Interviewer: A loop tryptophan stands out at this site on the bacterial chemotaxis protein CheW.

The target sequence is: MTRDHHGYLLFTLQGRRFAVNLLQVAEVDEPPPTWPIPGAAPCYAGAMNFHDTIVAVMDLAAFLGLPSCHDLEKVIVAAPRIASLAFLVERVIRIAPPEQATLGEAPDEPCASALLHLPEGECVLLDVAAIAQRAAETINL

The starting minibinder, 64 residues long, is: MSKKLTKKEKIKEMKKSIRSFLRHQKRKLKEKIKEGASKEEIKKFVKKVIRLLEQLIDLIKQFL

This is the structural model for those sequences.
Amino acid sequence: MTRDHHGYLLFTLQGRRFAVNLLQVAEVDEPPPTWPIPGAAPCYAGAMNFHDTIVAVMDLAAFLGLPSCHDLEKVIVAAPRIASLAFLVERVIRIAPPEQATLGEAPDEPCASALLHLPEGECVLLDVAAIAQRAAETINL
Amino acid sequence: MSKKLTKKEKIKEMKKSIRSFLRHQKRKLKEKIKEGASKEEIKKFVKKVIRLLEQLIDLIKQFL
């Protein structure tokens, strides 16, 4: 069994349910102070200090082309091996254990890797590495 | 696409970001001194601030 079976972090964007593999997450926290990043696209909220490393913080909904959320209650920090990047999200719902989840076909949604079937319904599984790759590809256009 | 700024606007926005960062670090340093931080602890903090500032500047340069 790979580390991919540690479960899924569930959260909302615009009231819609999304998930990421818990192995791709370093931390979930309250949004910290941020400092502006001049020239960054509007989806970037700023830079923050994460354990003595500066990481970029983005409004994940805006990055994915969704309407911006009114309240961004949590920040999800990507595992450092993937990127120096963090995502503001509406709410964090829970961690779903892998045995509760069945993977279906990925929907036509940016950075989606699967549709996750859970007891309470479906949510879109996003690949943090795909988000990081897309973010890197769009920085200097 | 990234936002296009004039040279003057780029300098102004970079100054704002650096000032905001340094204001935050200055407040933290004042707290450490008030708590009785040793000379060595203050030296370590300043070195950390310099390292973080370098990272912030590097990040800003990626977007400018």

What kind of evidence do we have?

Designer: All structures and outcomes are model predictions, so experiments could tell a different story. At the start, the binder's first helix lies along CheW's loop from Pro33 to Pro38, which holds that tryptophan, Trp35. Its second helix crosses the target's strands near Ile54 and reaches Tyr44 and Ile139.

Interviewer: The first round mutates the binder with Q25L and Q62K, one in each helix. What happens?

Designer: The design ranks worse. Leu25 loses the glutamine's faint contact with CheW's Trp35, while position 62 still only grazes the target's Ile139 and Asn140. These small changes don't explain the drop.

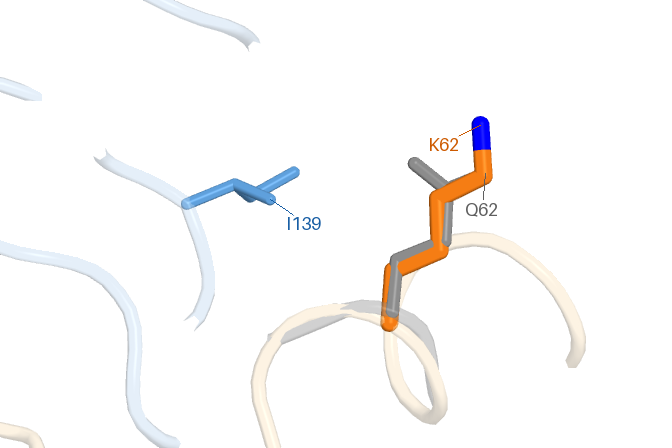
Q62K beside CheW's Ile139, with the old side chain gray, the new one orange and the target blue. These views use one predicted model apiece and draw its polar contacts as dashes; the text goes by what most predictions agree on, which may be fewer bonds.

Interviewer: What about S17T and S20D, in the first helix?

Designer: The pair is predicted to bind better, giving the best design so far. Thr17 keeps serine's hydrogen bond to the backbone of CheW's Pro36, and position 20 still skims the target's Trp35. Threonine's extra methyl may steady that bond, but either mutation could be responsible.

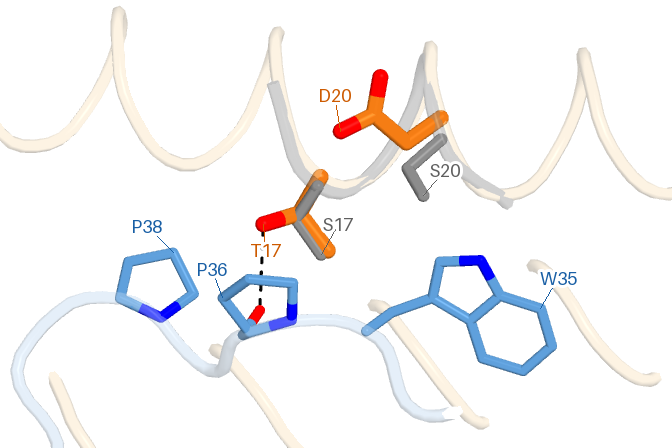
S17T and S20D near CheW's Trp35, Pro36 and Pro38.

Interviewer: With those carried forward, how do F21I and Q25V fare in the same helix?

Designer: They rank far lower. Ile21 still meets CheW's Trp35, but Val25 has no stable partner, and Thr17's hydrogen bond disappears. A branched side chain may be a poor substitute for a flat ring against tryptophan.

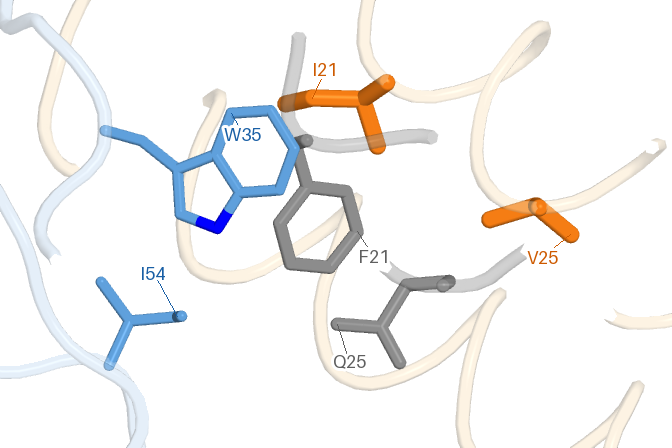
F21I and Q25V with CheW's Trp35 and Ile54.

Interviewer: And F21E with L59V, in the second helix?

Designer: That underperforms in silico. Glu21 gains a hydrogen bond to CheW's Trp35, though Thr17 loses its own to the target's backbone. The shorter Val59 touches the target's Ile54 instead of Ile37, Ala47 and Ala56, possibly leaving that hydrophobic patch underfilled.

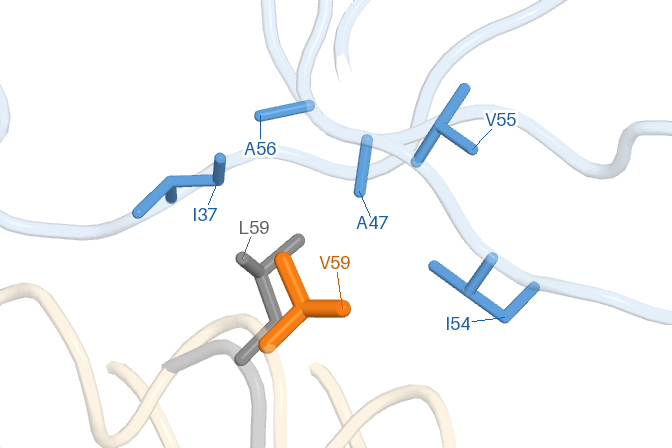
L59V among CheW's Ile37, Ala47, Ile54 and Ala56.

Interviewer: What follows from H24F and F63L, one on each helix?

Designer: They are predicted to weaken binding greatly. Phe24 retains CheW's Pro33 and Trp35, and Leu63 retains the target's Ile37, Ala40, Tyr44 and Ile139. Unchanged partners offer no explanation, though leucine may fill the space less fully.

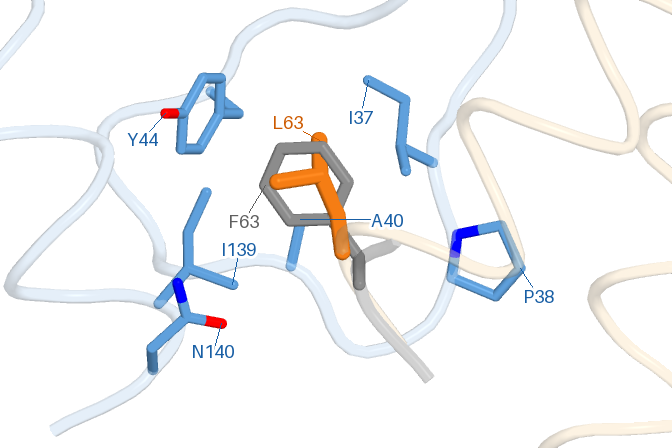
F63L amid CheW's Ile37, Ala40, Tyr44 and Ile139.

Interviewer: How about K3V, in the binder's opening loop, with F21S?

Designer: The result ranks far worse. The binder can't be placed reliably, so its new contacts are unknown. Lys3 only brushes CheW's Gly39, making the loss of Phe21's ring from the target's Trp35 the likelier cause.

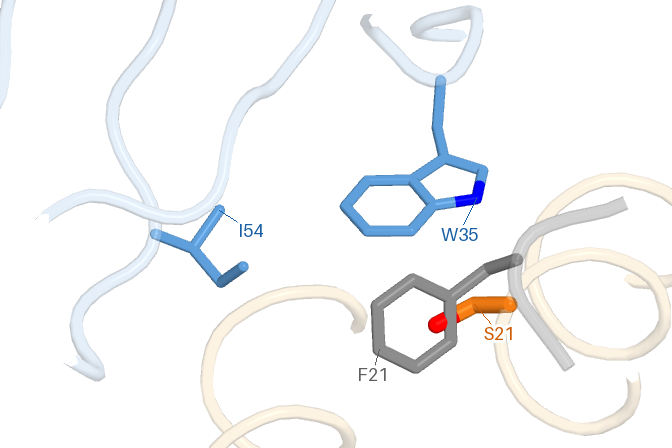
F21S near CheW's Trp35 and Ile54.

Interviewer: Where does E13S, in the first helix, land alongside F63N?

Designer: It ranks much lower. Position 13 stays against CheW's Pro38, but Asn63 loses the target's Tyr44 and Ile139 while picking up Gly39. A small polar amide probably suits this greasy pocket poorly.

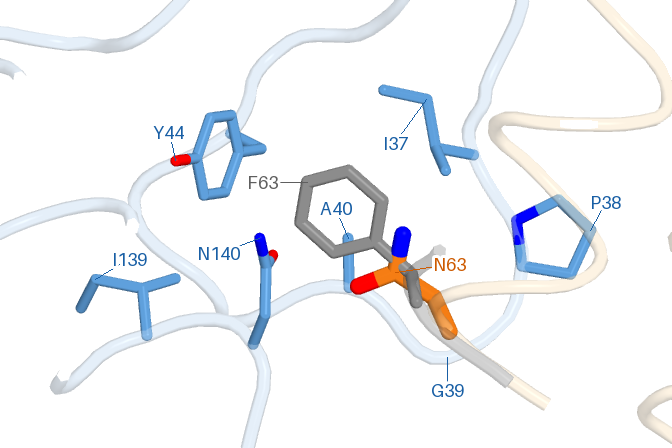
F63N with CheW's Ile37, Gly39, Ala40, Tyr44 and Ile139.

Interviewer: What do F21A and F63M do?

Designer: They underperform badly in silico. Both positions keep their partners, but His24 slips off CheW's Pro33 and Leu59 off CheW's Ala47. Removing both rings may loosen the surrounding fit.

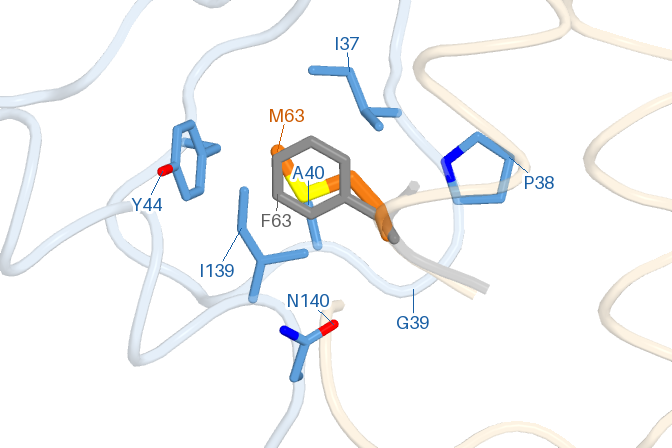
F63M beside CheW's Ile37, Ala40, Tyr44 and Ile139.

Interviewer: And K3V paired with H24I?

Designer: That design is predicted to bind far worse. Val3 has no lasting contact, and Ile24 keeps CheW's Trp35 but loses its Pro33. A ring may span those two target residues more easily, although this round doesn't separate the mutations.

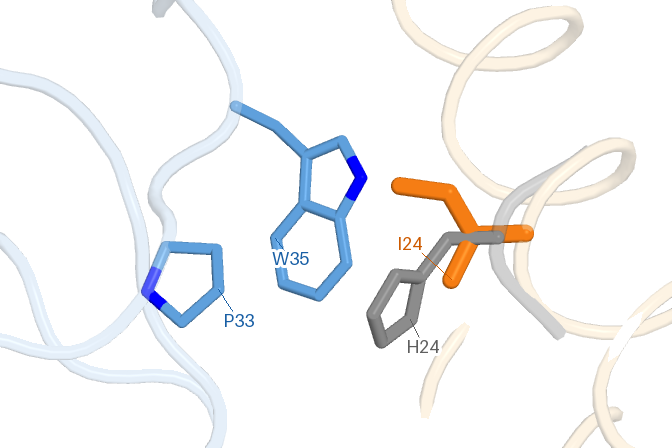
H24I next to CheW's Pro33 and Trp35.

Interviewer: What about L56V and Q62L, both in the second helix?

Designer: They rank far lower, with no trustworthy bound arrangement. Beforehand, Leu56 rests on CheW's Ile54, while Gln62 hardly reaches the target. Valine is shorter and less suited to helices, which could matter, but the cause is uncertain.

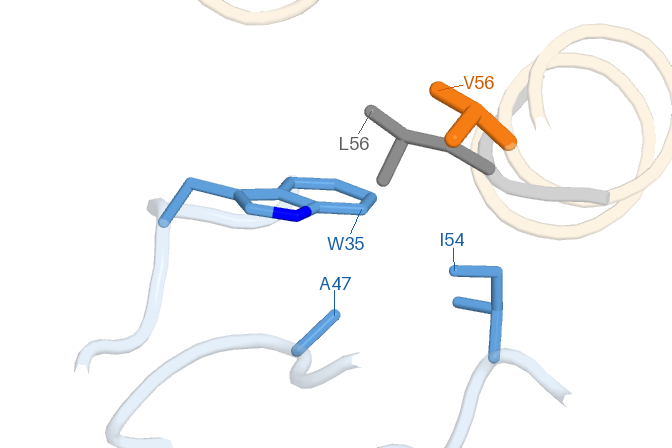
L56V near CheW's Trp35, Ala47 and Ile54.

Interviewer: How does H24F do with L59N?

Designer: The combination is predicted to weaken binding sharply, and again the binder's position is unresolved. Asparagine would put a polar group where Leu59 covers CheW's Ile37, Ala47 and Ala56. That is a plausible cost, though Phe24 may contribute.

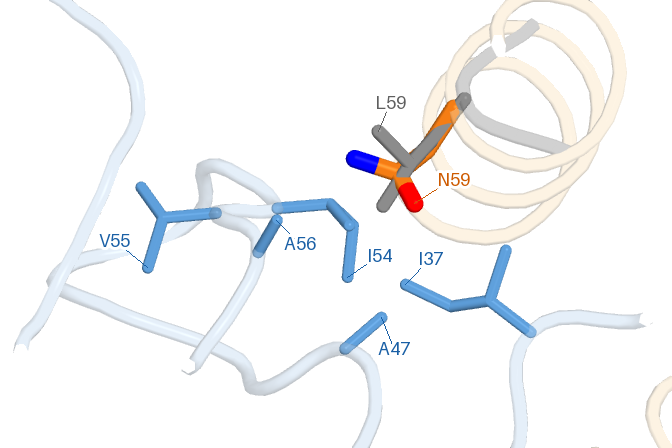
L59N among CheW's Ile37, Ala47 and Ala56.

Interviewer: What comes of E13Y and, in the second helix, Q55T?

Designer: The design ranks much worse. Tyr13 still lies against CheW's Pro38. Gln55 hydrogen-bonds to the target's backbone at Asp52 and Ile54, whereas Thr55 keeps only the latter bond and leans on CheW's Thr53. Shorter reach may hurt, as may tyrosine's bulk.

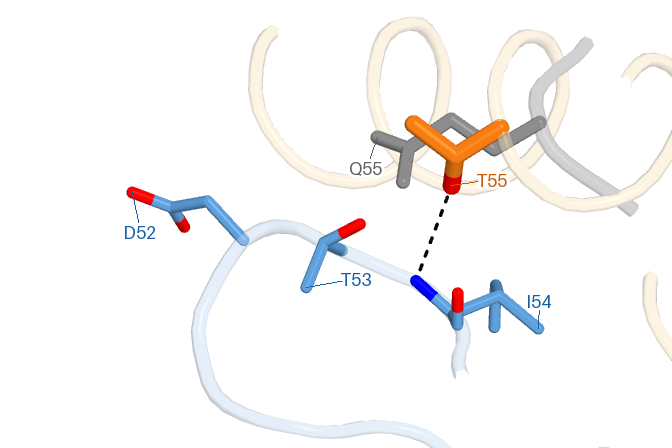
Q55T alongside CheW's Asp52, Thr53 and Ile54.

Interviewer: And K3L with K48L, in the second helix?

Designer: They rank about the same and aren't kept. Leu3 makes no regular contact. Leu48 still touches CheW's Asp52 but gives up lysine's salt bridge, suggesting that this charge pair adds little.

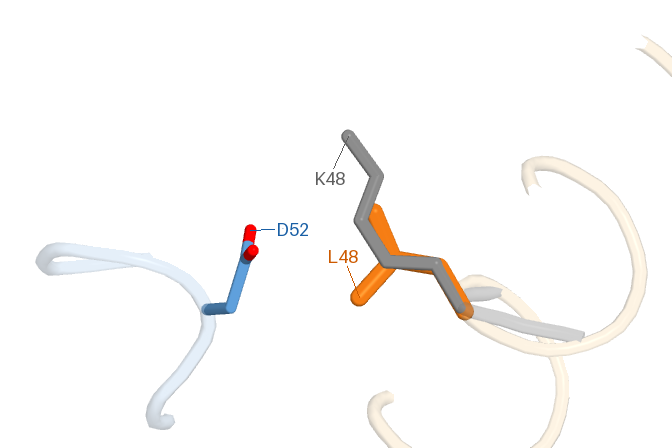
K48L beside CheW's Asp52.

Interviewer: How do K3N and F21M compare?

Designer: They rank lower than the best design so far. Asn3 only skims CheW's Gly39 and Ala40. Met21 stays on the target's Trp35, but His24 loses CheW's Pro33. Flexible methionine may support this region less well than phenylalanine.

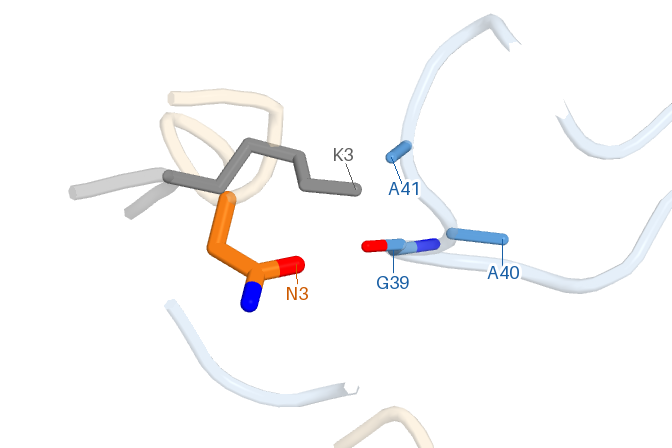
K3N near CheW's Gly39, Ala40 and Ala41.

Interviewer: What about I18L and H24Y, in the first helix?

Designer: They outperform the best design so far in silico, and both carry forward. Tyr24 spans CheW's Pro33 and Trp35 as histidine does, perhaps covering them more fully. Position 18 has no consistent target contact either way, but leucine could help by favoring the helix.

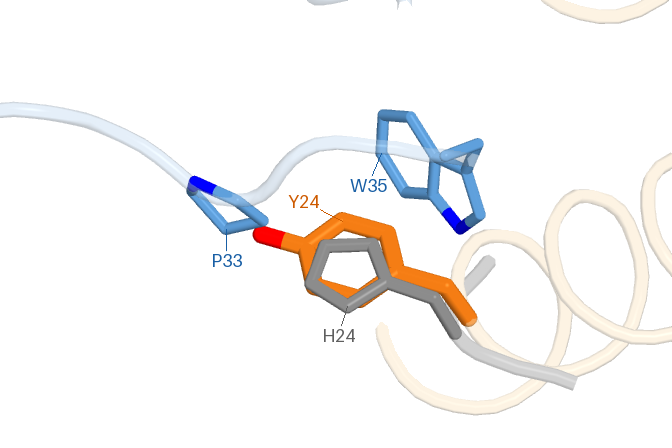
H24Y next to CheW's Pro33 and Trp35.

Interviewer: On that background, what do D20V and F63L do?

Designer: The design is predicted to bind much worse. Position 20 stays at the fringe of CheW's Trp35, while Leu63 loses the target's Ala40 and Tyr44. A new salt bridge from binder Arg51 to CheW's Asp52 doesn't compensate. Again, the pocket seems to prefer phenylalanine.

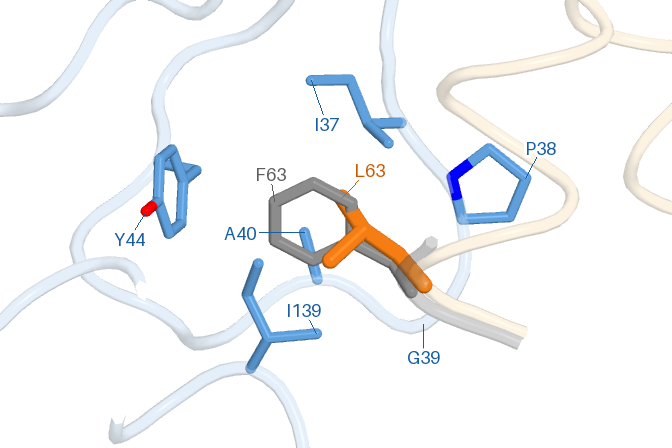
F63L with CheW's Ile37, Ala40, Tyr44 and Ile139.

Interviewer: And K3A with I60M, in the second helix?

Designer: Together they are predicted to strengthen binding, and both stay. Ala3 has no settled contact, and Met60 takes isoleucine's place against CheW's Pro38. Binder Met14 now joins it there, and Lys10 meets CheW's Gly39, although Gln55 loses its bond to the target's Asp52. A closer fit around this loop may explain the gain.

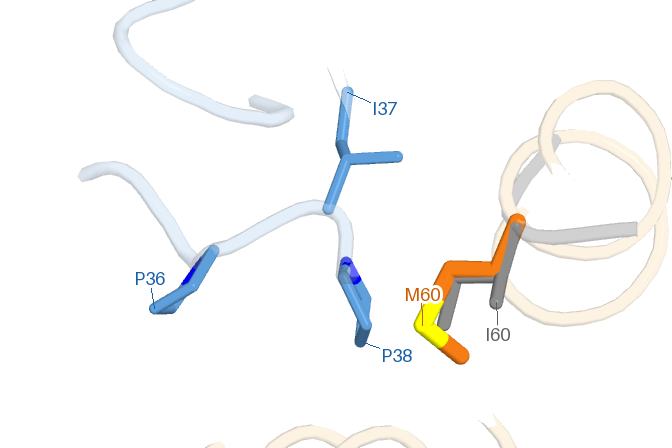
I60M beside CheW's Pro36, Ile37 and Pro38.

Interviewer: Which design is best overall?

Designer: The one carrying K3A, S17T, I18L, S20D, H24Y and I60M. It ranks far higher than the start, and its interface is predicted with confidence.

Its sequence is: MSAKLTKKEKIKEMKKTLRDFLRYQKRKLKEKIKEGASKEEIKKFVKKVIRLLEQLIDLMKQFL

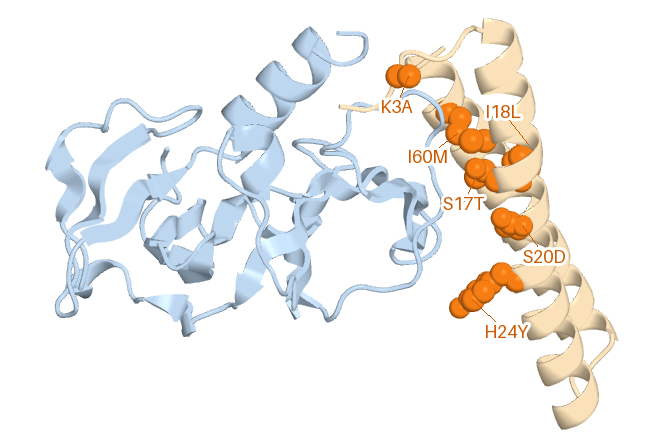
The whole final complex, with CheW pale blue, the binder pale orange and side chains that differ from the start as orange spheres.

Interviewer: So what does this target want from a binder?

Designer: The predictions favor aromatic rings: Phe21 against CheW's Trp35, Tyr24 across its Pro33 and Trp35, and Phe63 among its Ile37, Ala40, Tyr44 and Ile139. Binder leucines 52, 56 and 59 cover the hydrophobic surface around the target's strands, while Met14 and Met60 flank CheW's Pro38. Polar Thr17 and Gln55 hydrogen-bond to the target's backbone at Pro36 and Ile54, respectively.

Because the mutations come in pairs, each individual preference is an inference. Still, the predictions argue against removing those rings, shortening Leu56, Leu59 or Gln55, or putting polar side chains at binder positions 21, 59 and 63. They favor close hydrophobic packing and backbone hydrogen bonds over reliance on salt bridges.